The surface this binder covered was a mostly helical patch, edged by loops, on the Rap1a immunity protein domain-containing protein from Enterobacterales. It mixed aromatic and aliphatic side chains with glycines and a few acidic groups. The binder was a helical miniprotein of 91 residues. Every structure and binding outcome here came from computational prediction, and none was measured in an experiment.

The target sequence was: MGFTMKKTLALFSALIPLYSVAGFYNGNDLDYWASSLSKSNKGLPLTASNESDASAFQGYVAGVYDTGEGVLFCPPERSALKQMTDIVTDYLIKHPEKRNAQGADLVSIALSEKFPCKK

The starting binder was: DDEDFREEVKEFFGEYFGENHHSMMGALEAALKIVLNVFGSPEAVEKFREMLREFRRELKEKGFDASNPEDAAAMHRLFMAKWKKLAKELQ

Predicted complex (target, then binder):
């Protein structure tokens, strides 16, 4: 009796946090981080929290870009990360109604709208 | 089956990379999206599992600490090297 409950309880405890982060971050997380990067691009003073948030946005977009390039979207050679973060930031600003979607989906959609892959 | 696989990938990375390594989370989510939605075959899924097992083993061998920026950058480069190789094989 105690043997079965211990195993079952441990498994459920481990699964709940992972399920609640299905799609790790959403468009609201991305939009919040992007506002800190926009401050940095404008030369505005940043707190340590703002610097961390700006880096989170750049990192997340870079990860999706590096992994999805050539498959999910096809930018020209020599495309800069700054261009990609600018495109994603603009998409988030223009589509507040889509911010509940998964972050990687929004990044991929934003980039593929500008840089579709040939079939 | 796809939800079981997605869950397995999240367990692998969830504790390890939480909030502290956003580039790895972006890369992982994009790779998962490609494996499940673009390639979608049982072969692609199994090869991705194998790639993740190798990656996890190498992380343990090198003792990387995701909270260390130099280690985080090295982990990202290692993942991308393995992913680029796999994606080329699957295309």
């Amino acid at each position: 009796m105690g043997f079965t409950m211990k195993k079952t309880l441990a498994l459920f405890s481990a699964l709940i946090p992972l399920y609640s982060v299905a799609g790790f971050y959403n468009g609201n997380d991305l939009d919040y981080w992007a506002s800190s990067l926009s401050k940095s691009n404008k030369g505005l003073p940043l707190t340590a929290s703002n610097e961390s948030d700006a880096s989170a946005f750049q990192g997340y977009v870079a990860g999706v870009y590096d992994t999805g390039e050539g498959v999910l979207f096809c930018p020209p050679e020599r495309s800069a990360l700054k261009q990609m973060t600018d495109i994603v930031t603009d998409y988030l600003i223009k589509h507040p109604e889509k911010r509940n979607a998964q972050g990687a989906d929004l990044v991929s959609i934003a980039l593929s709208e500008k840089f579709p892959c040939k079939k | 089956d796809d939800e079981d696989f997605r869950e397995e990938v999240k367990e692998f990375f969830g504790e390890y990379f939480g909030e502290n390594h956003h580039s790895m989370m972006g890369a992982l989510e994009a790779a998962l999206k490609i494996v499940l939605n673009v390639f979608g075959s049982p072969e692609a899924v199994e090869k991705f599992r194998e790639m993740l097992r190798e990656f996890r083993r190498e992380l343990k061998e090198k003792g990387f600490d995701a909270s260390n920026p130099e280690d985080a950058a090295a982990m990202h480069r290692l993942f991308m090297a393995k992913w680029k190789k796999l994606a080329k094989e699957l295309q």

The binder's second helix lay across the patch, from the target's Tyr25 and Tyr60 to its Val71 and Leu72, while the fourth helix met the target's Asp66 and Thr67. Each trial added mutations to the template, the best design up to that point, and was compared with it.

The first trial made Lys10Arg/Ala30Leu, and computed binding went up. In the second helix, Ala30 had touched the target's Val64 and Thr67, and the longer leucine also reached Leu72, plausibly filling hydrophobic space. Position 10, in the first helix, exchanged the target's Phe24 for Leu18 as the binder shifted. Neither mutation was tested alone, so both shared the credit, and both entered the template.

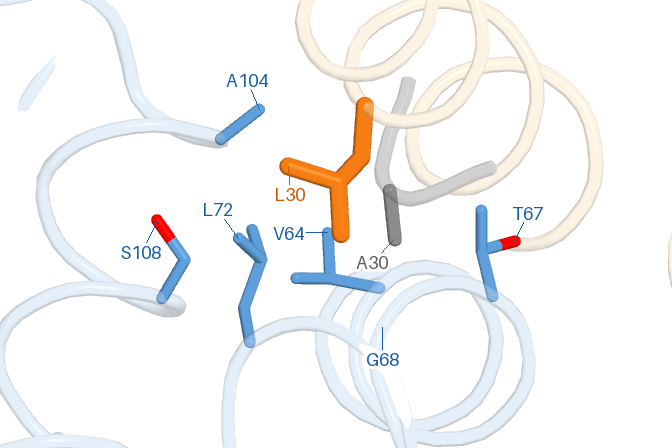
Ala30Leu is shown among the target's Val64, Thr67, Leu72, Ala104 and Ser108, with the old side chain gray, the new one orange and target residues blue. Only one of the repeated predictions is pictured each time, with dashes for its possible hydrogen bonds; a bond that most other predictions lack is treated as absent in the text.

With Ser23Asp/Gly26Tyr/Leu28Ile/Val45Phe, the design ranked far lower, and the model could not place it reliably. Ser23 had rested on the target's Gly59, and Gly26 had just grazed Tyr60, Gly63 and Val64. Positions 28 and 45 had no consistent contact. A tyrosine probably lacked room where glycine had let the helices approach, though the other mutations may have contributed.

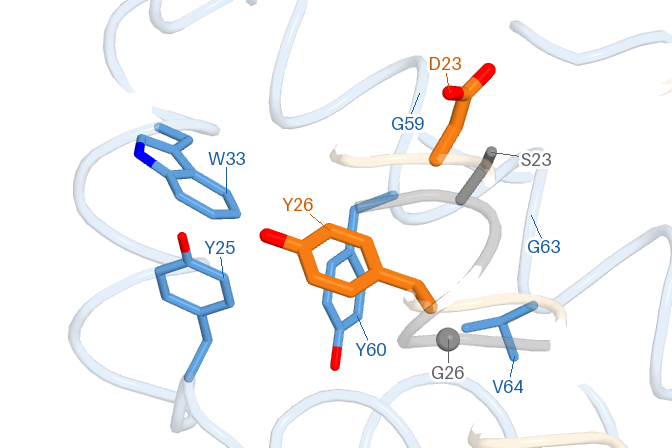
Gly26Tyr and Ser23Asp are shown near the target's Gly59, Tyr60, Gly63 and Val64.

Arg6Ile/Lys84Glu was predicted to bind much more weakly. In the fourth helix, Lys84 had hydrogen-bonded to the backbone of the target's Asp66 and Glu69 and formed a salt bridge with Glu69. Glutamate kept none of this, as expected of a negative charge facing an acidic edge. In the first helix, Ile6 also gave up the arginine's hydrogen bond to the backbone of the target's Ser13, so either loss could have mattered.

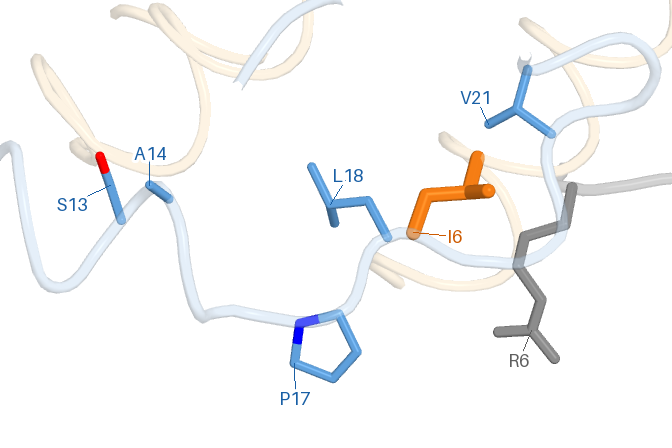
Arg6Ile is shown beside the target's Ser13, Leu18 and Val21.

Leu32Met left computed binding essentially unchanged. Although it sat in the second helix, neither side chain touched the target consistently, which may explain why one hydrophobic residue could stand in for another. The pose moved, but the template stayed as it was.

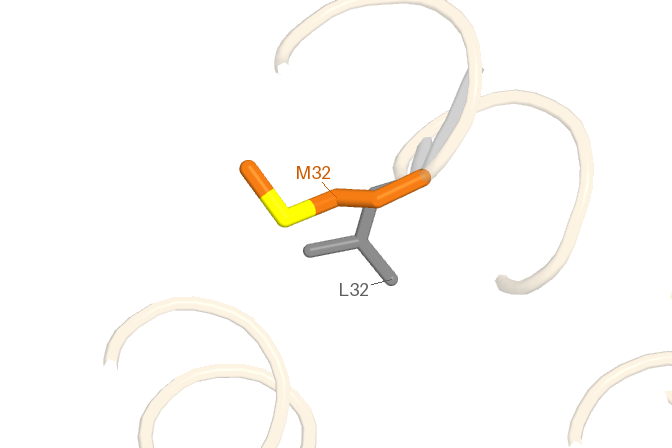
Leu32Met is shown with the old binder laid onto the new pose and no target residue close enough to draw.

The next trial combined Glu19Met/Ala27Asp/Leu32Tyr/Val38Ala, and predicted binding fell sharply, leaving no dependable model of the complex. Ala27 had sat against the target's Gly63, whereas Val38 only brushed Leu72 and positions 19 and 32 made no lasting contact. Ala27Asp was the likeliest culprit, because a carboxylate pressed against a helix would be both crowded and cut off from water.

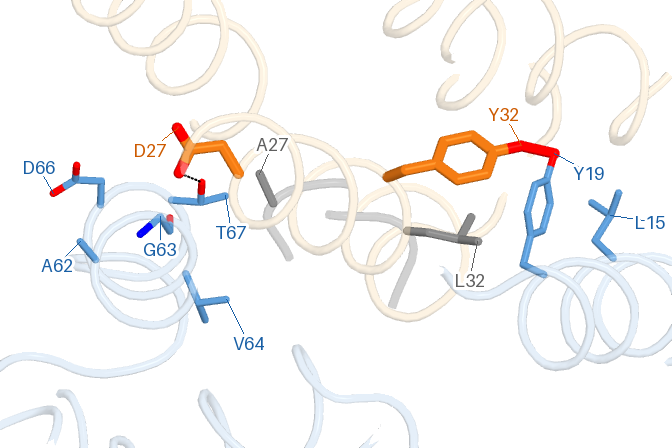
Ala27Asp and Leu32Tyr are shown with nearby target residues including Leu15, Tyr19, Gly63, Asp66 and Thr67.

Ile34Phe/Leu36Gln was predicted to impair binding severely, and its position on the target became uncertain. Toward the end of the second helix, Ile34 had nestled against the target's Val71 and Leu72, while Leu36 scarcely reached Leu15. A rigid ring may have fitted poorly in place of the branched isoleucine, or the polar glutamine may have disturbed the binder's own packing.

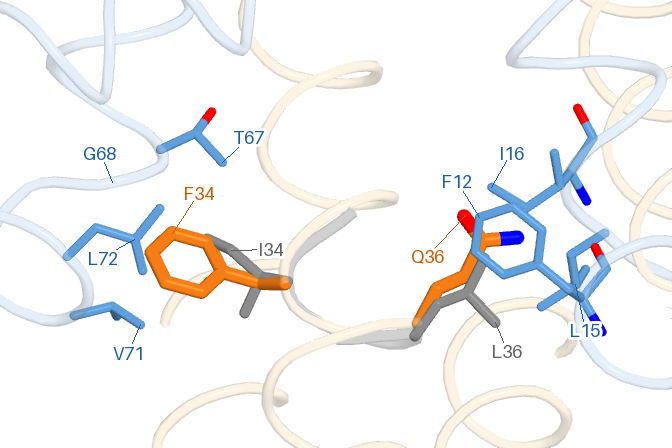
Ile34Phe and Leu36Gln are shown laid onto the earlier pose, near the target's Leu15, Thr67, Val71 and Leu72.

Trp83Gln, made alone, ranked far lower and yielded no trustworthy pose. From the fourth helix, the tryptophan had both leaned on the target's Thr67 and hydrogen-bonded to its backbone. Glutamine can donate a hydrogen bond too, so the result suggested that the large, rigid ring mattered, whether for covering Thr67 or for supporting the binder's fold.

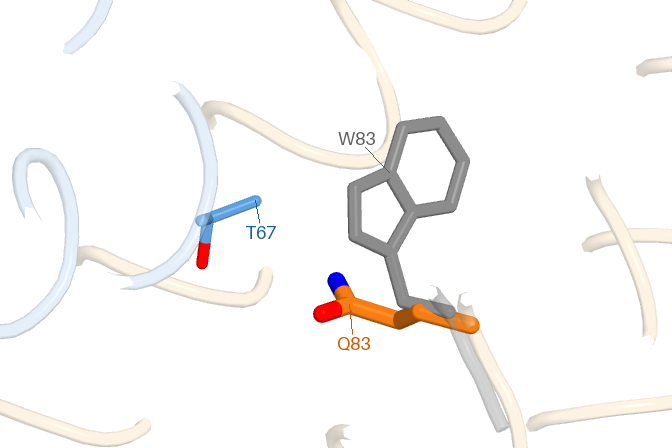
Trp83Gln is shown next to the target's Thr67.

With Lys33Ser, computed binding rose. The lysine, in the second helix, had contacted the target's Gln102 and Asp105, with a hydrogen bond to the former and a salt bridge to the latter. Serine simply hydrogen-bonded to Asp105, but the binder shifted and its Leu30 gained packing against the target's Ala104 and Ser108. The shorter side chain apparently allowed a closer fit that was worth more than the salt bridge. Ser33 joined the template.

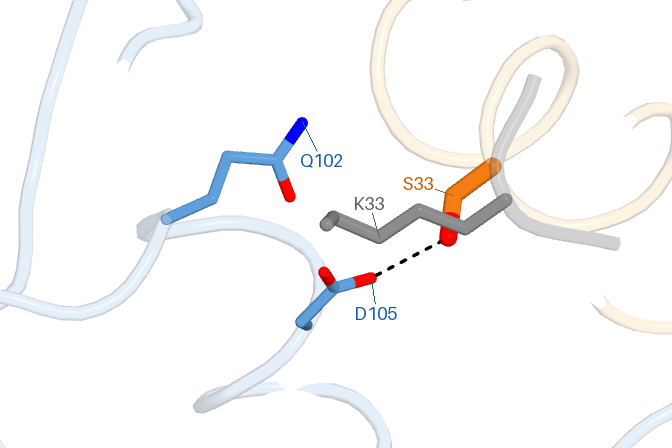
Lys33Ser is shown with the target's Gln102 and Asp105.

Met80Leu ranked about level with the template. In the fourth helix, methionine had lain against the target's Asp66 and Thr67, and leucine kept only Asp66. The binder's His76 lost its hydrogen bond to Asp66, while its Glu29 gained contact with the target's Phe24. These changes were either minor or offsetting, and the mutation was set aside.

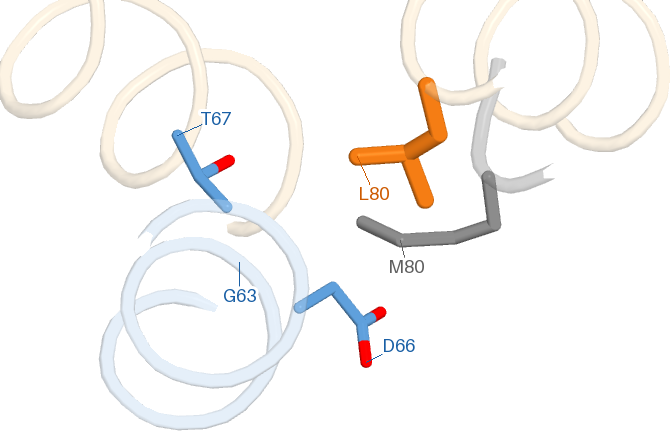
Met80Leu is shown beside the target's Gly63, Asp66 and Thr67.

For Glu19Lys/Leu30Phe, computed binding went down steeply. Position 19, in a loop, stayed clear of the target. Phe30 kept all of the leucine's partners and added the target's Gly68 and Phe73, but the pose shifted, so that the binder's His22 lost Tyr60 and its Ile34 lost Leu72. The ring seemed to win its own contacts at the expense of packing elsewhere along the helix, although an effect of the charge reversal could not be excluded.

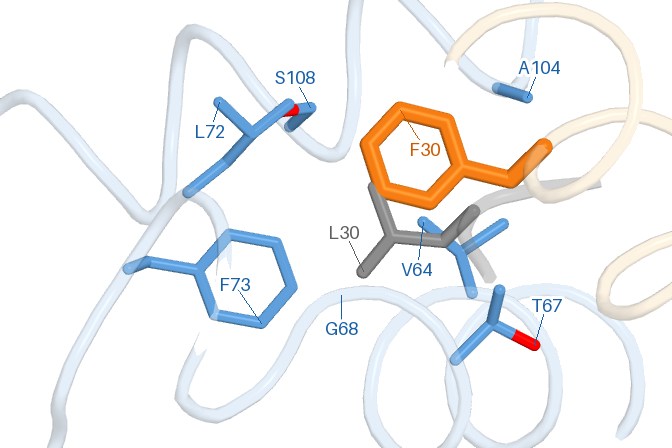
Leu30Phe is shown among the target's Val64, Thr67, Gly68, Leu72, Phe73, Ala104 and Ser108.

Phe13Lys/Glu29Asp/Leu32Glu/Met80Leu was predicted to bind more tightly. In the second helix, Glu29 had touched the target's Gly23 and hydrogen-bonded to Tyr60 and the Phe24 backbone. The shorter aspartate kept the bond to Tyr60, packed against that residue, and gained a backbone hydrogen bond with Gln102. Lys13 gave up the phenylalanine's contact with Phe24, Glu32 made no regular contact, and Leu80 again touched only Asp66. Hydrogen bonds from the binder's Ala27 backbone to Thr67 and from His76 to Asp66 disappeared. Asp29 offered a plausible explanation for the gain, but it was not isolated, and all four mutations passed into the template.

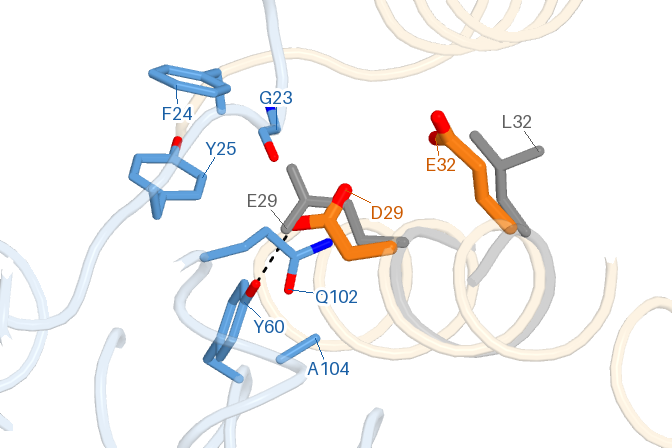
Glu29Asp and Leu32Glu are shown with the target's Gly23, Phe24, Tyr25, Tyr60, Gln102 and Ala104.

Ser23Asp/Asp29Glu/Ala31Trp/Ser33Phe ranked well below this template. Phe33 touched the target's Leu72 but could not replace the serine's hydrogen bond to Asp105, and in the shifted pose the binder's Leu30 came away from Ala104 and Ser108. That fitted the idea that a large residue at position 33 held the helix off this surface. Glu29 also lost the bond to Gln102, whereas Asp23 still met Gly59 and Trp31, like the alanine before it, hardly touched Thr67.

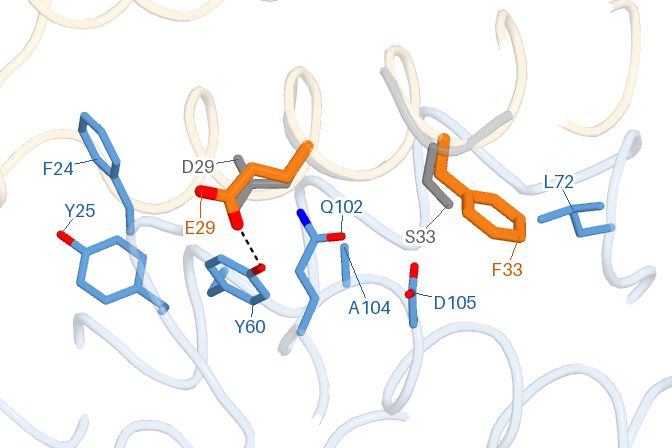
Asp29Glu and Ser33Phe are shown near the target's Tyr60, Leu72, Gln102, Ala104 and Asp105.

His22Asn/Leu30Phe brought a large drop in computed binding. Near the start of the second helix, His22 had packed among the target's Tyr25, Trp33, Ala56 and Tyr60. Asparagine gained Gly59 and a hydrogen bond to the Ala56 backbone, but lost the aromatic partners Tyr25 and Trp33. Phe30 picked up Gly68 and Val71 and lost Ala104, while the binder's Ile34 lost Val71. Both trials containing Phe30 had thus cost Ile34 a partner, and the effect of losing the histidine ring could not be separated from this.

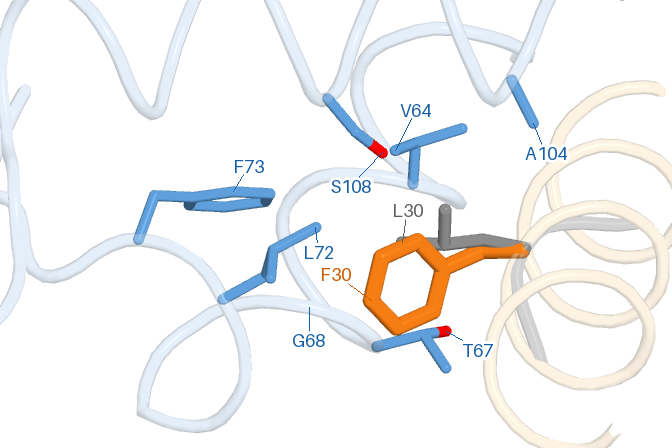
Leu30Phe is shown with the old binder laid onto the new pose, among the target's Val64, Thr67, Gly68, Leu72 and Ala104.

Phe17Tyr/Asp29Arg was predicted to weaken binding greatly. Loop position 17 had no stable contact with either side chain. Arg29 lay against the target's Gln102 and Ala104, without the aspartate's hydrogen bonds to Tyr60 and Gln102, and the binder's His22 also lost Tyr60. A long, positive side chain appeared ill suited to a site where a carboxylate could accept a hydrogen bond from tyrosine.

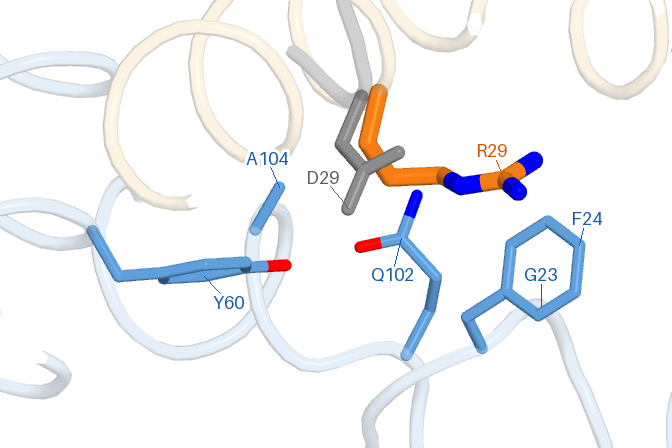
Asp29Arg is shown with the old binder laid onto the new pose, near the target's Tyr60, Gln102 and Ala104.

With Lys13Pro/Ala31Lys, the design ranked much lower, and no convincing complex emerged. Lys13 had only skimmed the target's Ala22 and Gly23, and Ala31 had only skimmed Thr67, so lost contacts explained little. Proline may have disrupted the first helix, or lysine may have been too large and charged for its place in the second.

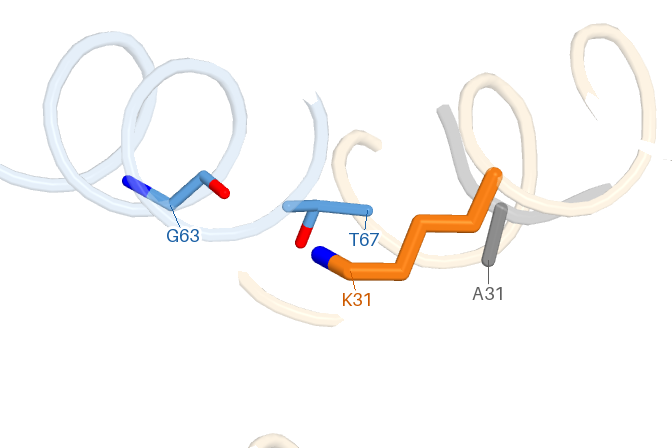
Ala31Lys is shown laid onto the earlier pose, beside the target's Gly63 and Thr67.

Met25Phe/Asp29Glu lowered computed binding, though less drastically. In the second helix, the flexible Met25 had reached the target's Gly23, Tyr25 and Tyr60, whereas phenylalanine met Phe24 and Tyr25. Glu29 kept its hydrogen bond to Tyr60 and regained one to the Phe24 backbone, but again lacked the bond to Gln102. This was consistent with a preference for aspartate, although the methionine's lost contacts could equally have been responsible.

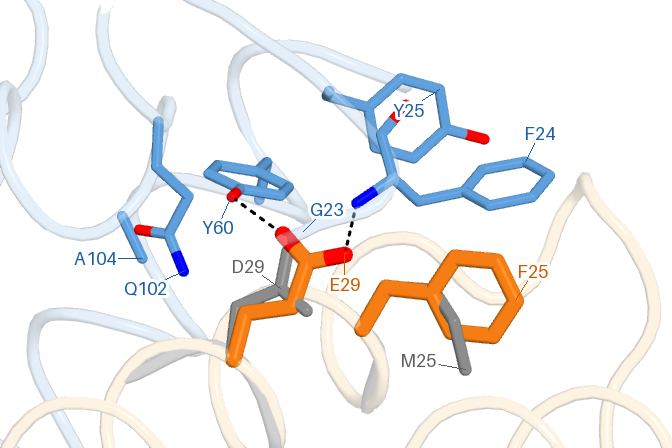
Asp29Glu and Met25Phe are shown with the old binder laid onto the new pose, near the target's Gly23, Phe24, Tyr25, Tyr60 and Gln102.

The best design overall carried Lys10Arg/Phe13Lys/Glu29Asp/Ala30Leu/Leu32Glu/Lys33Ser/Met80Leu. It ranked far higher than the starting binder, and its interface was predicted with confidence.

Its sequence was: DDEDFREEVREFKGEYFGENHHSMMGALDLAESIVLNVFGSPEAVEKFREMLREFRRELKEKGFDASNPEDAAAMHRLFLAKWKKLAKELQ

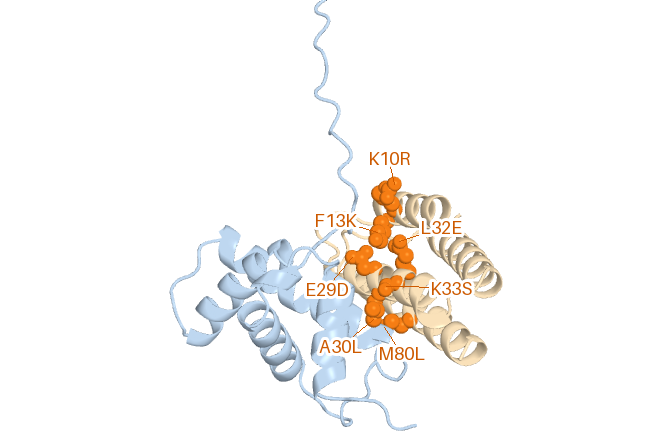
The whole final complex is shown with the target pale blue, the binder pale orange and the side chains that differ from the start as orange spheres.

What the predictions favored on this target was a closely seated second helix. It carried His22 and Met25 against the target's aromatic cluster, small residues at 23, 26 and 27 over the stretch from Gly59 to Gly63, and a short acid at 29 by Tyr60. Branched aliphatic residues, Leu30 and Ile34, covered the hydrophobic surface around Val64, Val71 and Leu72, and a small hydroxyl side chain at 33 met Asp105. From the fourth helix, the predictions favored tryptophan at 83 on Thr67 and a positive charge at 84 by Glu69, while position 80 accepted methionine or leucine.

They argued against aromatic rings at 26, 30, 33 and 34, an acid at 27 or 84, arginine at 29, proline in the first helix, and replacing Trp83 with glutamine. The evidence was firmest for Ser33 and Trp83, where single mutations settled the comparison, and the other preferences were inferred from mutations made together.